Q: The target is acylphosphatase, with this sequence: MGFENEKVISVRILVTGRVQGVGFRYFIKQTAAQHSVNGWVRNRDDGRVEIAAEGTRQQVDAFIQKVRRGTFFARVKAMDIQMHQPQNYIGFEIKATM
The starting minibinder, 92 residues long, is: MEKEEIYNILEKILSLLRKLDKGKASEKDKKELVKEIEKFKELVKDKEFANNILIVLFGYLDDIKDKGSKKSLEEAVKRIKEILKKFGYLKQ

Modelled complex:
Amino acid sequence: MGFENEKVISVRILVTGRVQGVGFRYFIKQTAAQHSVNGWVRNRDDGRVEIAAEGTRQQVDAFIQKVRRGTFFARVKAMDIQMHQPQNYIGFEIKATM
Amino acid sequence: MEKEEIYNILEKILSLLRKLDKGKASEKDKKELVKEIEKFKELVKDKEFANNILIVLFGYLDDIKDKGSKKSLEEAVKRIKEILKKFGYLKQ
Repeated sequence: MGFENEKVISVRILVTGRVQGVGFRYFIKQTAAQHSVNGWVRNRDDGRVEIAAEGTRQQVDAFIQKVRRGTFFARVKAMDIQMHQPQNYIGFEIKATM
Repeated sequence: MEKEEIYNILEKILSLLRKLDKGKASEKDKKELVKEIEKFKELVKDKEFANNILIVLFGYLDDIKDKGSKKSLEEAVKRIKEILKKFGYLKQ
């Protein structure tokens, strides 16, 4: 296992903006694969998008920067990022809205 | 020629999405949808244009699988038209 915090960090991200109904979850999953980030993404009933992201700090930081830039239709207004304990997610999935 | 081929592929994709949206898509229709999307990806050289279209298409597909999400095929079509306009495929 080694230093789990050095090898794998885990974050929970709440994204505010024009982020639902614009293909943002697909973009996030695509971006996660590109940066070798594991976890999940879902829409929330309050209109935000919630992401669980695990990887090395470098992988997660690159993932966050790409997600923050958004897409043609997805406009990120704010991201609230909190550190969480690693969950050892395998792959990256889109979860049902909650 | 390229424009016409792109229009034809997108019209086929939208036709298949309409069947899926109405719950009338057969397994053959679903396989054909995957094939048409792959054909679109291979044919279109402008990767930024292609990626913008794919985000809308897969975004719609993800939303229809998610009972808690609301999605409109009309909105997806509108967004595809906006992308076509931006990249010079649709004048208006």
Structures and effects alike are computed: each effect reflects how a structure prediction model scores the interface, and no experiment has confirmed any of them.
Asp66, in the binder's loop between helices 3 and 4, forms a salt bridge with target Arg25, hydrogen-bonds to Thr97 and its backbone, and lies against Ala96 and Thr97. Glu82, on helix 4, rests on target Phe73. Assume p.Asp66Gln and p.Glu82His were introduced together. Is binding to the target predicted to drop?

A: Yes, predicted to drop, and by a large margin, so the starting design remains the incumbent. The model settles on no reliable placement for the variant, so its new contacts can't be read. Glutamine is polar but uncharged, so it probably cannot replace the aspartate's attraction to Arg25. The histidine's share is unknown, because the two swaps come together.

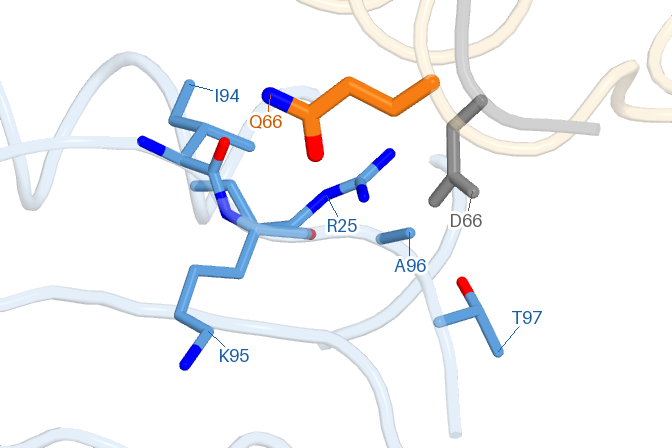
Binder p.Asp66Gln, laid onto the earlier design's pose, with the old side chain gray, the new one orange, and target Arg25, Ile94, Lys95, Ala96 and Thr97 blue. Here and below, any dashes link polar atoms that lie close in one sampled model; a bond that most other predictions lack is treated as absent in the text.

Q: Keep Asp66 in view, with the same contacts, and add Asn52, a helix 3 residue that only grazes target Phe72. Does binding survive p.Asn52Val plus p.Asp66Leu intact?

A: No, it is predicted to weaken greatly, and the incumbent stays. Again the model gives no pose worth trusting. Leucine has neither a charge for Arg25 nor a polar group for Thr97, which likely hurts at position 66. Whether valine at 52 adds to the damage can't be told from this pair.

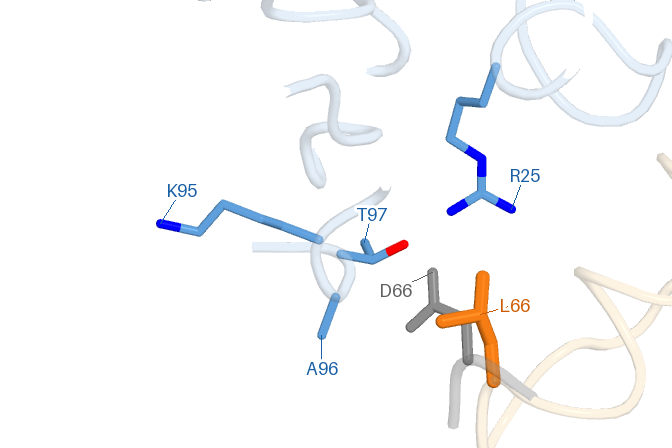
Binder p.Asp66Leu, laid onto the earlier design's pose, near target Arg25, Lys95, Ala96 and Thr97.

Q: Ser69 is in the same loop, where it hydrogen-bonds to target Arg25, Asn43 and Thr97. Can you tell me, please, whether binding to the target gets worse or better with the p.Ser69Gln variant?

A: Better, most likely, and by a large predicted margin. This variant becomes the incumbent, so Gln69 is carried forward. Oddly, Gln69 keeps only the hydrogen bond to Asn43, on a target strand. The side chain is longer and still polar, but a shorter list of contacts does not explain the gain.

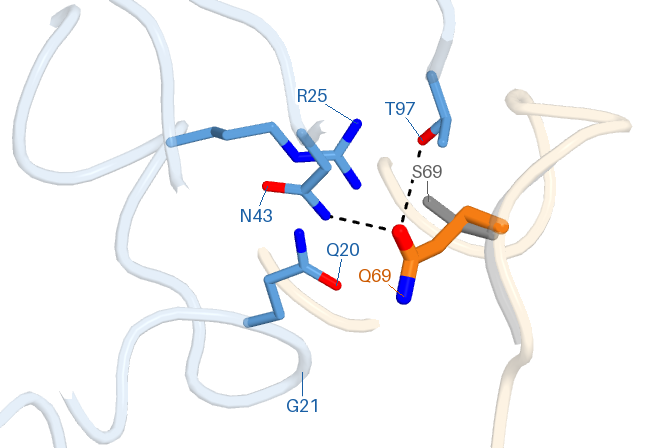
Binder p.Ser69Gln near target Gln20, Gly21, Arg25, Asn43 and Thr97.

Q: Leu54 sits on helix 3 and makes only slight contact with Tyr26, on a target helix. Could you please describe how the p.Leu54Phe variant fares against the target compared with the incumbent?

A: It is predicted to fare about equally, so the incumbent keeps Leu54. Phe54 does rest more fully on Tyr26, as a larger aromatic side chain might. That extra contact seems to bring no clear benefit.

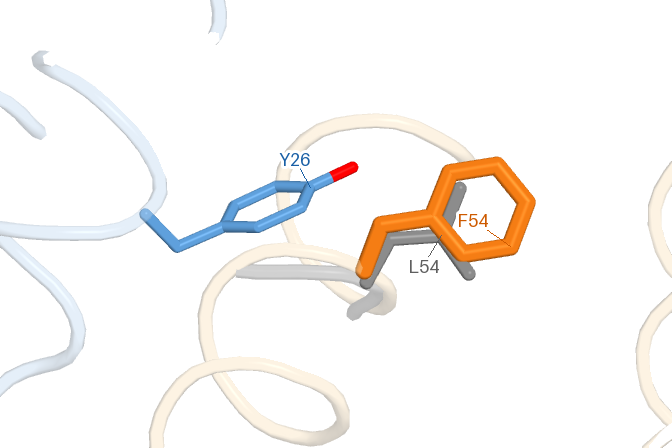
Binder p.Leu54Phe beside target Tyr26.

Q: Now three positions at once. Asp63, on helix 3, has a salt bridge with target Arg25; Gly68, in the loop, lightly meets Thr97; Lys86, on helix 4, lies along Phe72. Assume p.Asp63Glu, p.Gly68Gln and p.Lys86Gln were introduced. Is binding predicted to drop?

A: Yes, a large drop is predicted, and the incumbent is unchanged. The model is unsure where this variant sits, so there are no new contacts to compare. Glu63 keeps the negative charge but is longer, Gln68 puts a side chain where there was none, and Gln86 loses a positive charge. Any of these might matter, and the trio cannot say which.

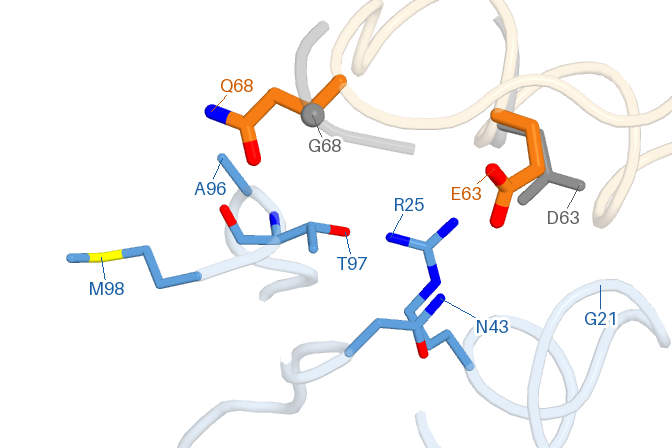
Binder p.Asp63Glu and p.Gly68Gln, laid onto the earlier design's pose, near target Gly21, Arg25, Asn43, Ala96, Thr97 and Met98.

Q: Another trio: Leu54, still just touching Tyr26; Asp62, on helix 3, in light contact with target Arg25, Tyr26 and Ile94; and Arg79, on helix 4, which lies against Val22 and Phe73 with the like-charged Arg18 nearby. Does binding survive p.Leu54Met, p.Asp62Trp and p.Arg79Glu intact?

A: No, it is predicted to weaken greatly, and all three swaps are dropped. The modelled interface is too uncertain to read. Glu79 would remove the like charge near Arg18, so charge at that spot does not account for the loss. Trp62 is much bulkier than aspartate and uncharged, which may be part of the trouble, though the swaps are not separated.

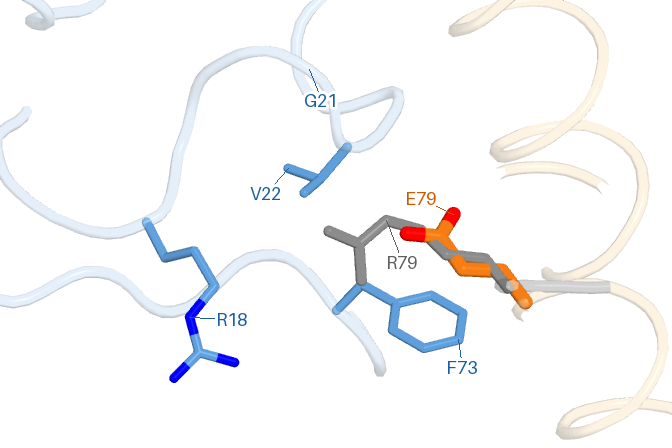
Binder p.Arg79Glu near target Arg18, Gly21, Val22 and Phe73.

Q: Stay on helix 3. Leu54 brushes Tyr26, Ile55 nestles against target Gly23, Tyr26, Phe27 and Thr71, and Phe58 rests on Tyr26. Can you tell me, please, whether binding gets worse or better with the p.Leu54Phe, p.Ile55Val and p.Phe58Tyr variant?

A: Worse, most likely, and much worse by prediction, so the incumbent stands. No dependable pose emerges. Phe54 alone leaves the prediction level, so suspicion falls on the other two swaps or on the combination. Valine is smaller than isoleucine and may fill less of the space among those four target residues, while tyrosine adds a polar group.

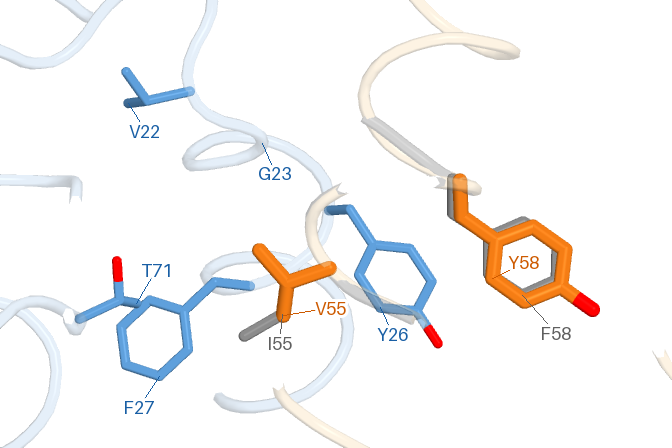
Binder p.Ile55Val and p.Phe58Tyr near target Val22, Gly23, Tyr26, Phe27 and Thr71.

Q: Back to Asn52, which grazes target Phe72, together with Lys67, a loop residue with no lasting contact with the target. Could you please describe how the p.Asn52His and p.Lys67Pro variant fares compared with the incumbent?

A: It is predicted to fare better, and both swaps are carried forward in the new incumbent. His52 now lies against Phe72, plausibly because its aromatic ring suits another aromatic residue. Pro67 still has no steady contact with the target. Since the swaps arrive together, the proline's contribution remains open.

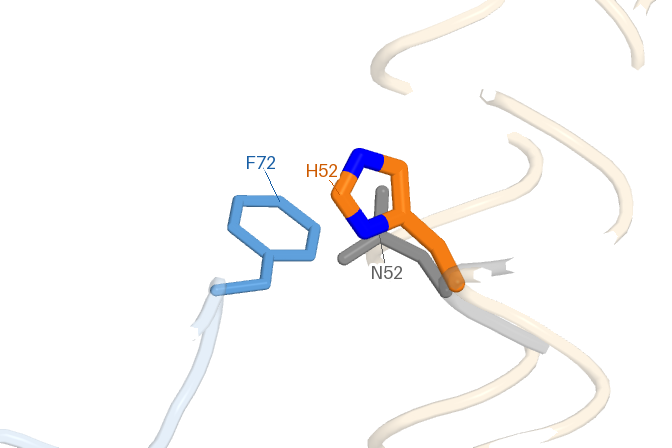
Binder p.Asn52His beside target Phe72.

Q: Next come Asp62, lightly touching Arg25, Tyr26 and Ile94; Gln69, hydrogen-bonded to Asn43; and Glu82, resting on Phe73. Assume p.Asp62Glu, p.Gln69Ile and p.Glu82Met were introduced. Is binding to the target predicted to drop?

A: Yes, predicted to drop sharply, and the incumbent holds. The model cannot place the variant with confidence. Isoleucine's side chain cannot form the hydrogen bond that Gln69 makes to Asn43, which is one likely cost. Glu62 and Met82 change too, so the blame can't be assigned.

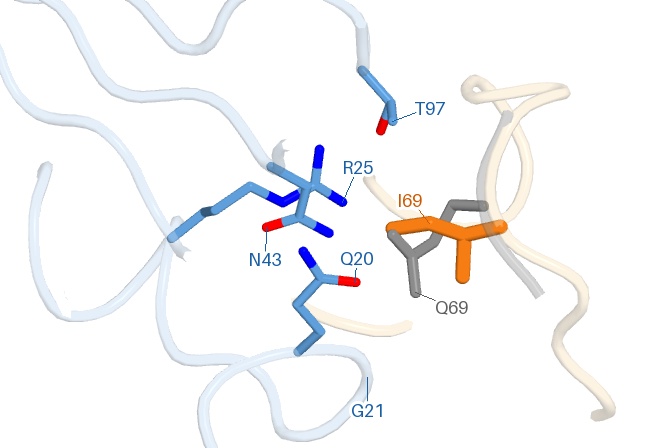
Binder p.Gln69Ile near target Gln20, Gly21, Arg25, Asn43 and Thr97.

Q: Consider Leu54, with its slight contact with Tyr26; Asp63, salt-bridged to Arg25; and Arg79, which hydrogen-bonds to the backbone of target Gly21 and lies on Val22 and Phe73, near Arg18. Does binding survive p.Leu54Met, p.Asp63Glu and p.Arg79Tyr intact?

A: No, it is predicted to weaken, and the incumbent stays. This time the pose is readable. Met54 touches Tyr26 as lightly as before. Tyr79 gains a hydrogen bond to Arg18 and keeps Val22 and Phe73, but loses the bond to Gly21. Glu63 now rests on Gly21 instead of pairing with Arg25, and that lost salt bridge is a likely reason for the decline.

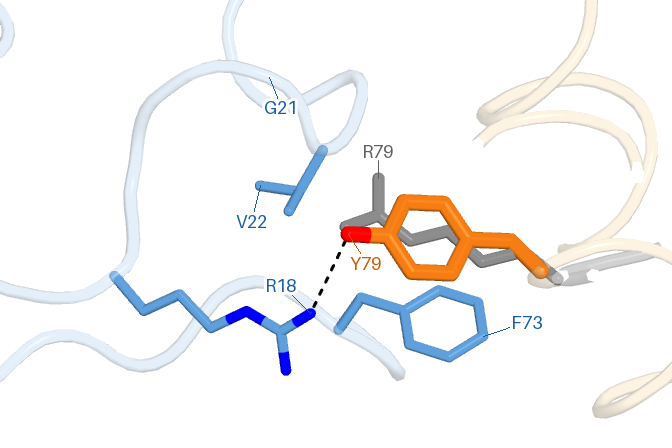
Binder p.Arg79Tyr near target Arg18, Gly21, Val22 and Phe73.

Q: Take Asp62 by itself, with its light contacts with Arg25, Tyr26 and Ile94. Can you tell me, please, whether binding gets worse or better with the p.Asp62Asn variant?

A: Worse, most likely, with a large predicted loss from this one swap. The incumbent keeps Asp62. Asn62 still brushes Tyr26 and Ile94 but no longer reaches Arg25. Asparagine is close to aspartate in size but has no charge, so the negative charge near Arg25 probably matters more than the light contact suggests.

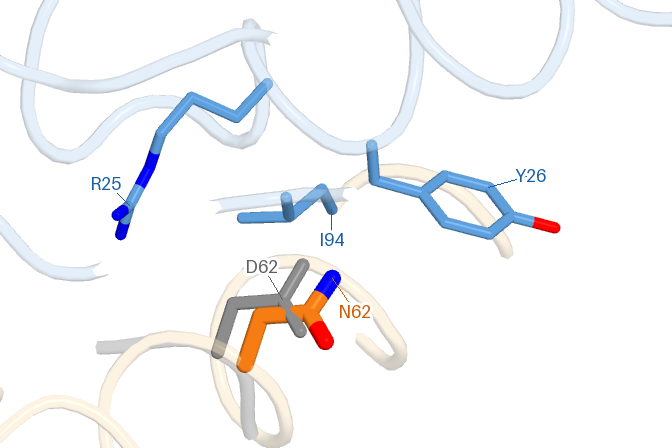
Binder p.Asp62Asn near target Arg25, Tyr26 and Ile94.

Q: Asp62 again, with the same contacts, alongside Glu82, which sits on Phe73. Could you please describe how the p.Asp62Gln and p.Glu82Asp variant fares compared with the incumbent?

A: It is predicted to fare much worse, and neither swap is kept. Gln62 settles against Ile94, on a target strand, but loses touch with Arg25 and Tyr26. Asp82 still meets Phe73. Another uncharged residue at 62 fits the idea that the negative charge is needed there, although the shorter acid at 82 could also contribute.

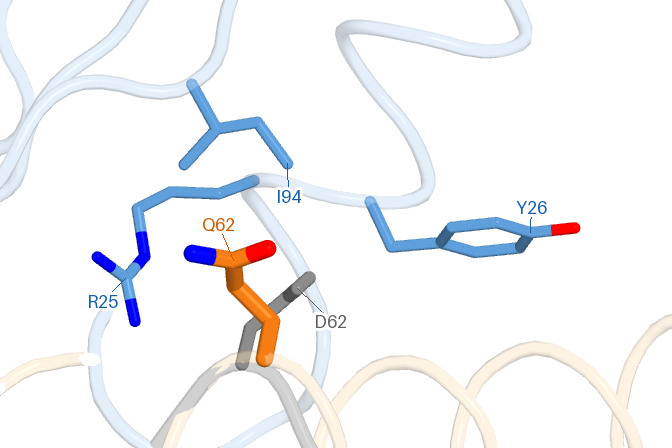
Binder p.Asp62Gln near target Arg25, Tyr26 and Ile94.

Q: Three helix 4 positions follow. The binder's Leu73 has no steady contact with the target; Arg79 hydrogen-bonds to the Gly21 backbone and lies on Val22 and Phe73, near Arg18; Ile83 sits against Phe72 and Phe73. Assume p.Leu73Phe, p.Arg79Gln and p.Ile83Leu were introduced. Is binding predicted to drop?

A: No, it is predicted to rise, and all three swaps enter the new incumbent. Gln79 keeps the hydrogen bond to Gly21 and the contact with target Phe73, but gives up Val22. Leu83 holds both phenylalanines, the unchanged Glu82 now also reaches Phe72, and the binder's own Phe73 still has no steady target contact. Removing a positive charge near Arg18 may help, though the trio doesn't isolate it.

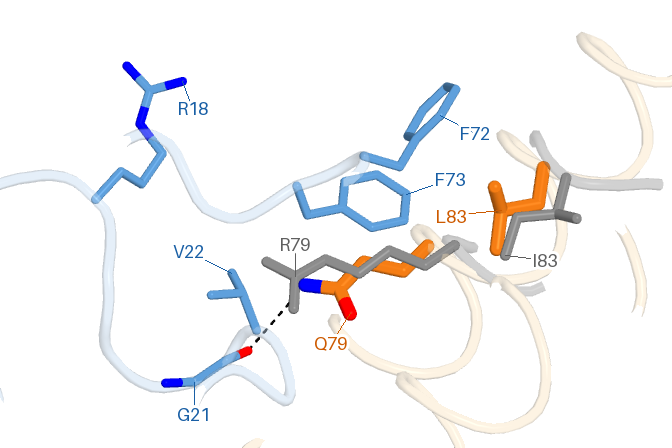
Binder p.Arg79Gln and p.Ile83Leu near target Arg18, Gly21, Val22, Phe72 and Phe73.

Q: Return to helix 3, where Leu54 lightly touches Tyr26 and Asp63 forms its salt bridge with Arg25. Does binding survive p.Leu54Ile with p.Asp63Ala intact?

A: No, it is predicted to weaken, and the incumbent remains. Ile54 makes fuller contact with Tyr26, yet Ala63 has only a faint touch on Arg25. Alanine is small and uncharged, so the missing salt bridge is the likelier cause, with some doubt because position 54 changes as well.

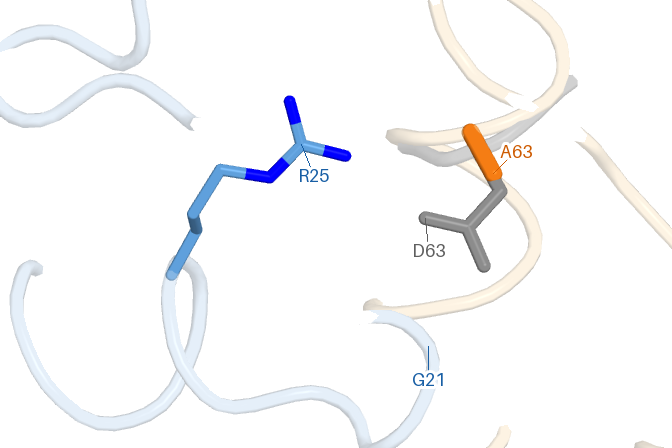
Binder p.Asp63Ala near target Gly21 and Arg25.

Q: His52 now lies against target Phe72. Can you tell me, please, whether binding gets worse or better with the p.His52Thr variant?

A: Worse, most likely, so His52 stays in the incumbent. Thr52 still touches Phe72, so the contact itself is not lost. Threonine is smaller and has no aromatic ring, which probably makes it a poorer partner for a phenylalanine.

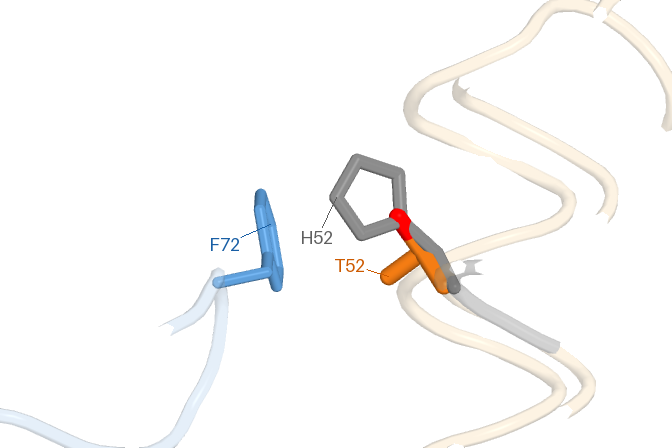
Binder p.His52Thr beside target Phe72.

Q: Phe58, on helix 3, rests on Tyr26, and Lys86, on helix 4, lies along Phe72. Could you please describe how the p.Phe58Ile and p.Lys86Arg variant fares compared with the incumbent?

A: It is predicted to fare about equally, and the incumbent is left as it is. Ile58 still covers Tyr26 and Arg86 still lies on Phe72, although the unchanged His52 loses its contact there. Each swap keeps the general character of the side chain, greasy at 58 and positively charged at 86, which may be why little changes.

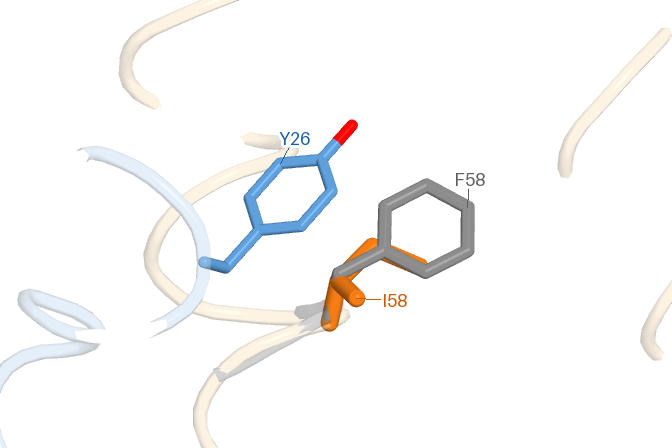
Binder p.Phe58Ile beside target Tyr26.

Q: Ile55 sits against target Gly23, Tyr26 and Phe27, while Gln79 hydrogen-bonds to the Gly21 backbone and rests on Phe73. Assume p.Ile55Met and p.Gln79Arg were introduced. Is binding to the target predicted to drop?

A: Yes, a large drop is predicted, and neither swap is adopted. Met55 loses Gly23 but gains Thr71, and Arg79 keeps both of glutamine's contacts while adding Val22. The contacts therefore do not explain the size of the loss. Methionine's longer, unbranched shape may suit the spot less well than isoleucine, but the pair leaves that unsettled.

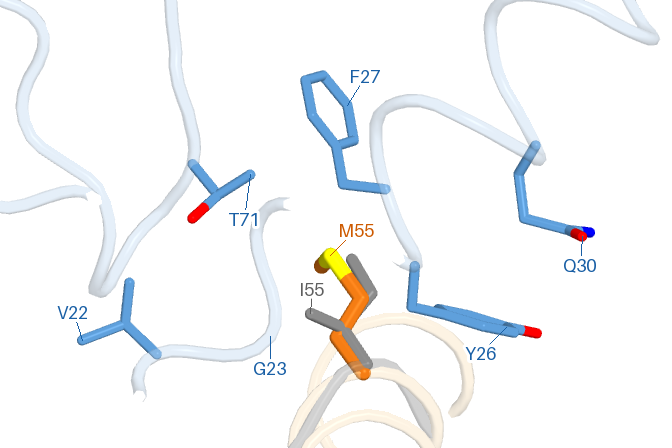
Binder p.Ile55Met near target Val22, Gly23, Tyr26, Phe27, Gln30 and Thr71.

Q: Which design stands as the overall best, and how does it differ from the start?

A: The best is the incumbent that carries p.Asn52His, p.Lys67Pro, p.Ser69Gln, p.Leu73Phe, p.Arg79Gln and p.Ile83Leu. It is predicted to bind far better than the starting design, and its modelled interface is confident. Its sequence is: MEKEEIYNILEKILSLLRKLDKGKASEKDKKELVKEIEKFKELVKDKEFANHILIVLFGYLDDIKDPGQKKSFEEAVKQIKELLKKFGYLKQ

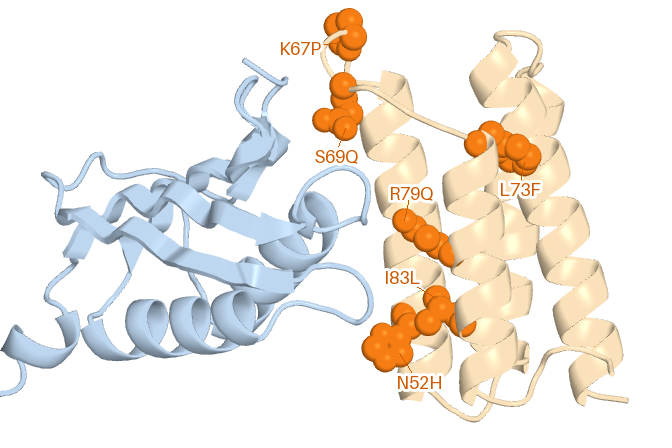
The whole final complex, with the target pale blue, the binder pale orange, and the side chains that differ from the start shown as orange spheres.

Q: What, then, does this target want from a binder?

A: The predictions favor negative charge facing Arg25. Asp62 has the clearest support, since asparagine alone costs a great deal there. Asp63 and Asp66 also look important: every swap tried at either one accompanies a loss, though always beside other changes. Even glutamate never succeeds at 62 or 63, so aspartate is the safer choice.

The second need is a surface for the target's aromatic residues. Histidine at 52 suits Phe72 better than threonine does, and leucine at 83 covers Phe72 and Phe73 in the best design. Ile55 is best left alone, as both valine and methionine appear only in losing combinations. Position 58 seems to accept phenylalanine or isoleucine against Tyr26, and 54 is tolerant at least of phenylalanine. At 86, lysine or arginine looks suitable, while glutamine appears only in a losing trio.

The third need is well-placed polarity. Glutamine at 69, bonded to Asn43, is strongly favored over serine, even though the contacts don't show why. Glutamine at 79, bonded to the Gly21 backbone, belongs to the best design, while arginine, tyrosine and glutamate there bring no demonstrated gain. Glu82 is worth keeping for now, since its replacements have only been tried in losing company.

What to avoid, then, is neutralizing the aspartates near Arg25, or judging a swap by its number of contacts alone.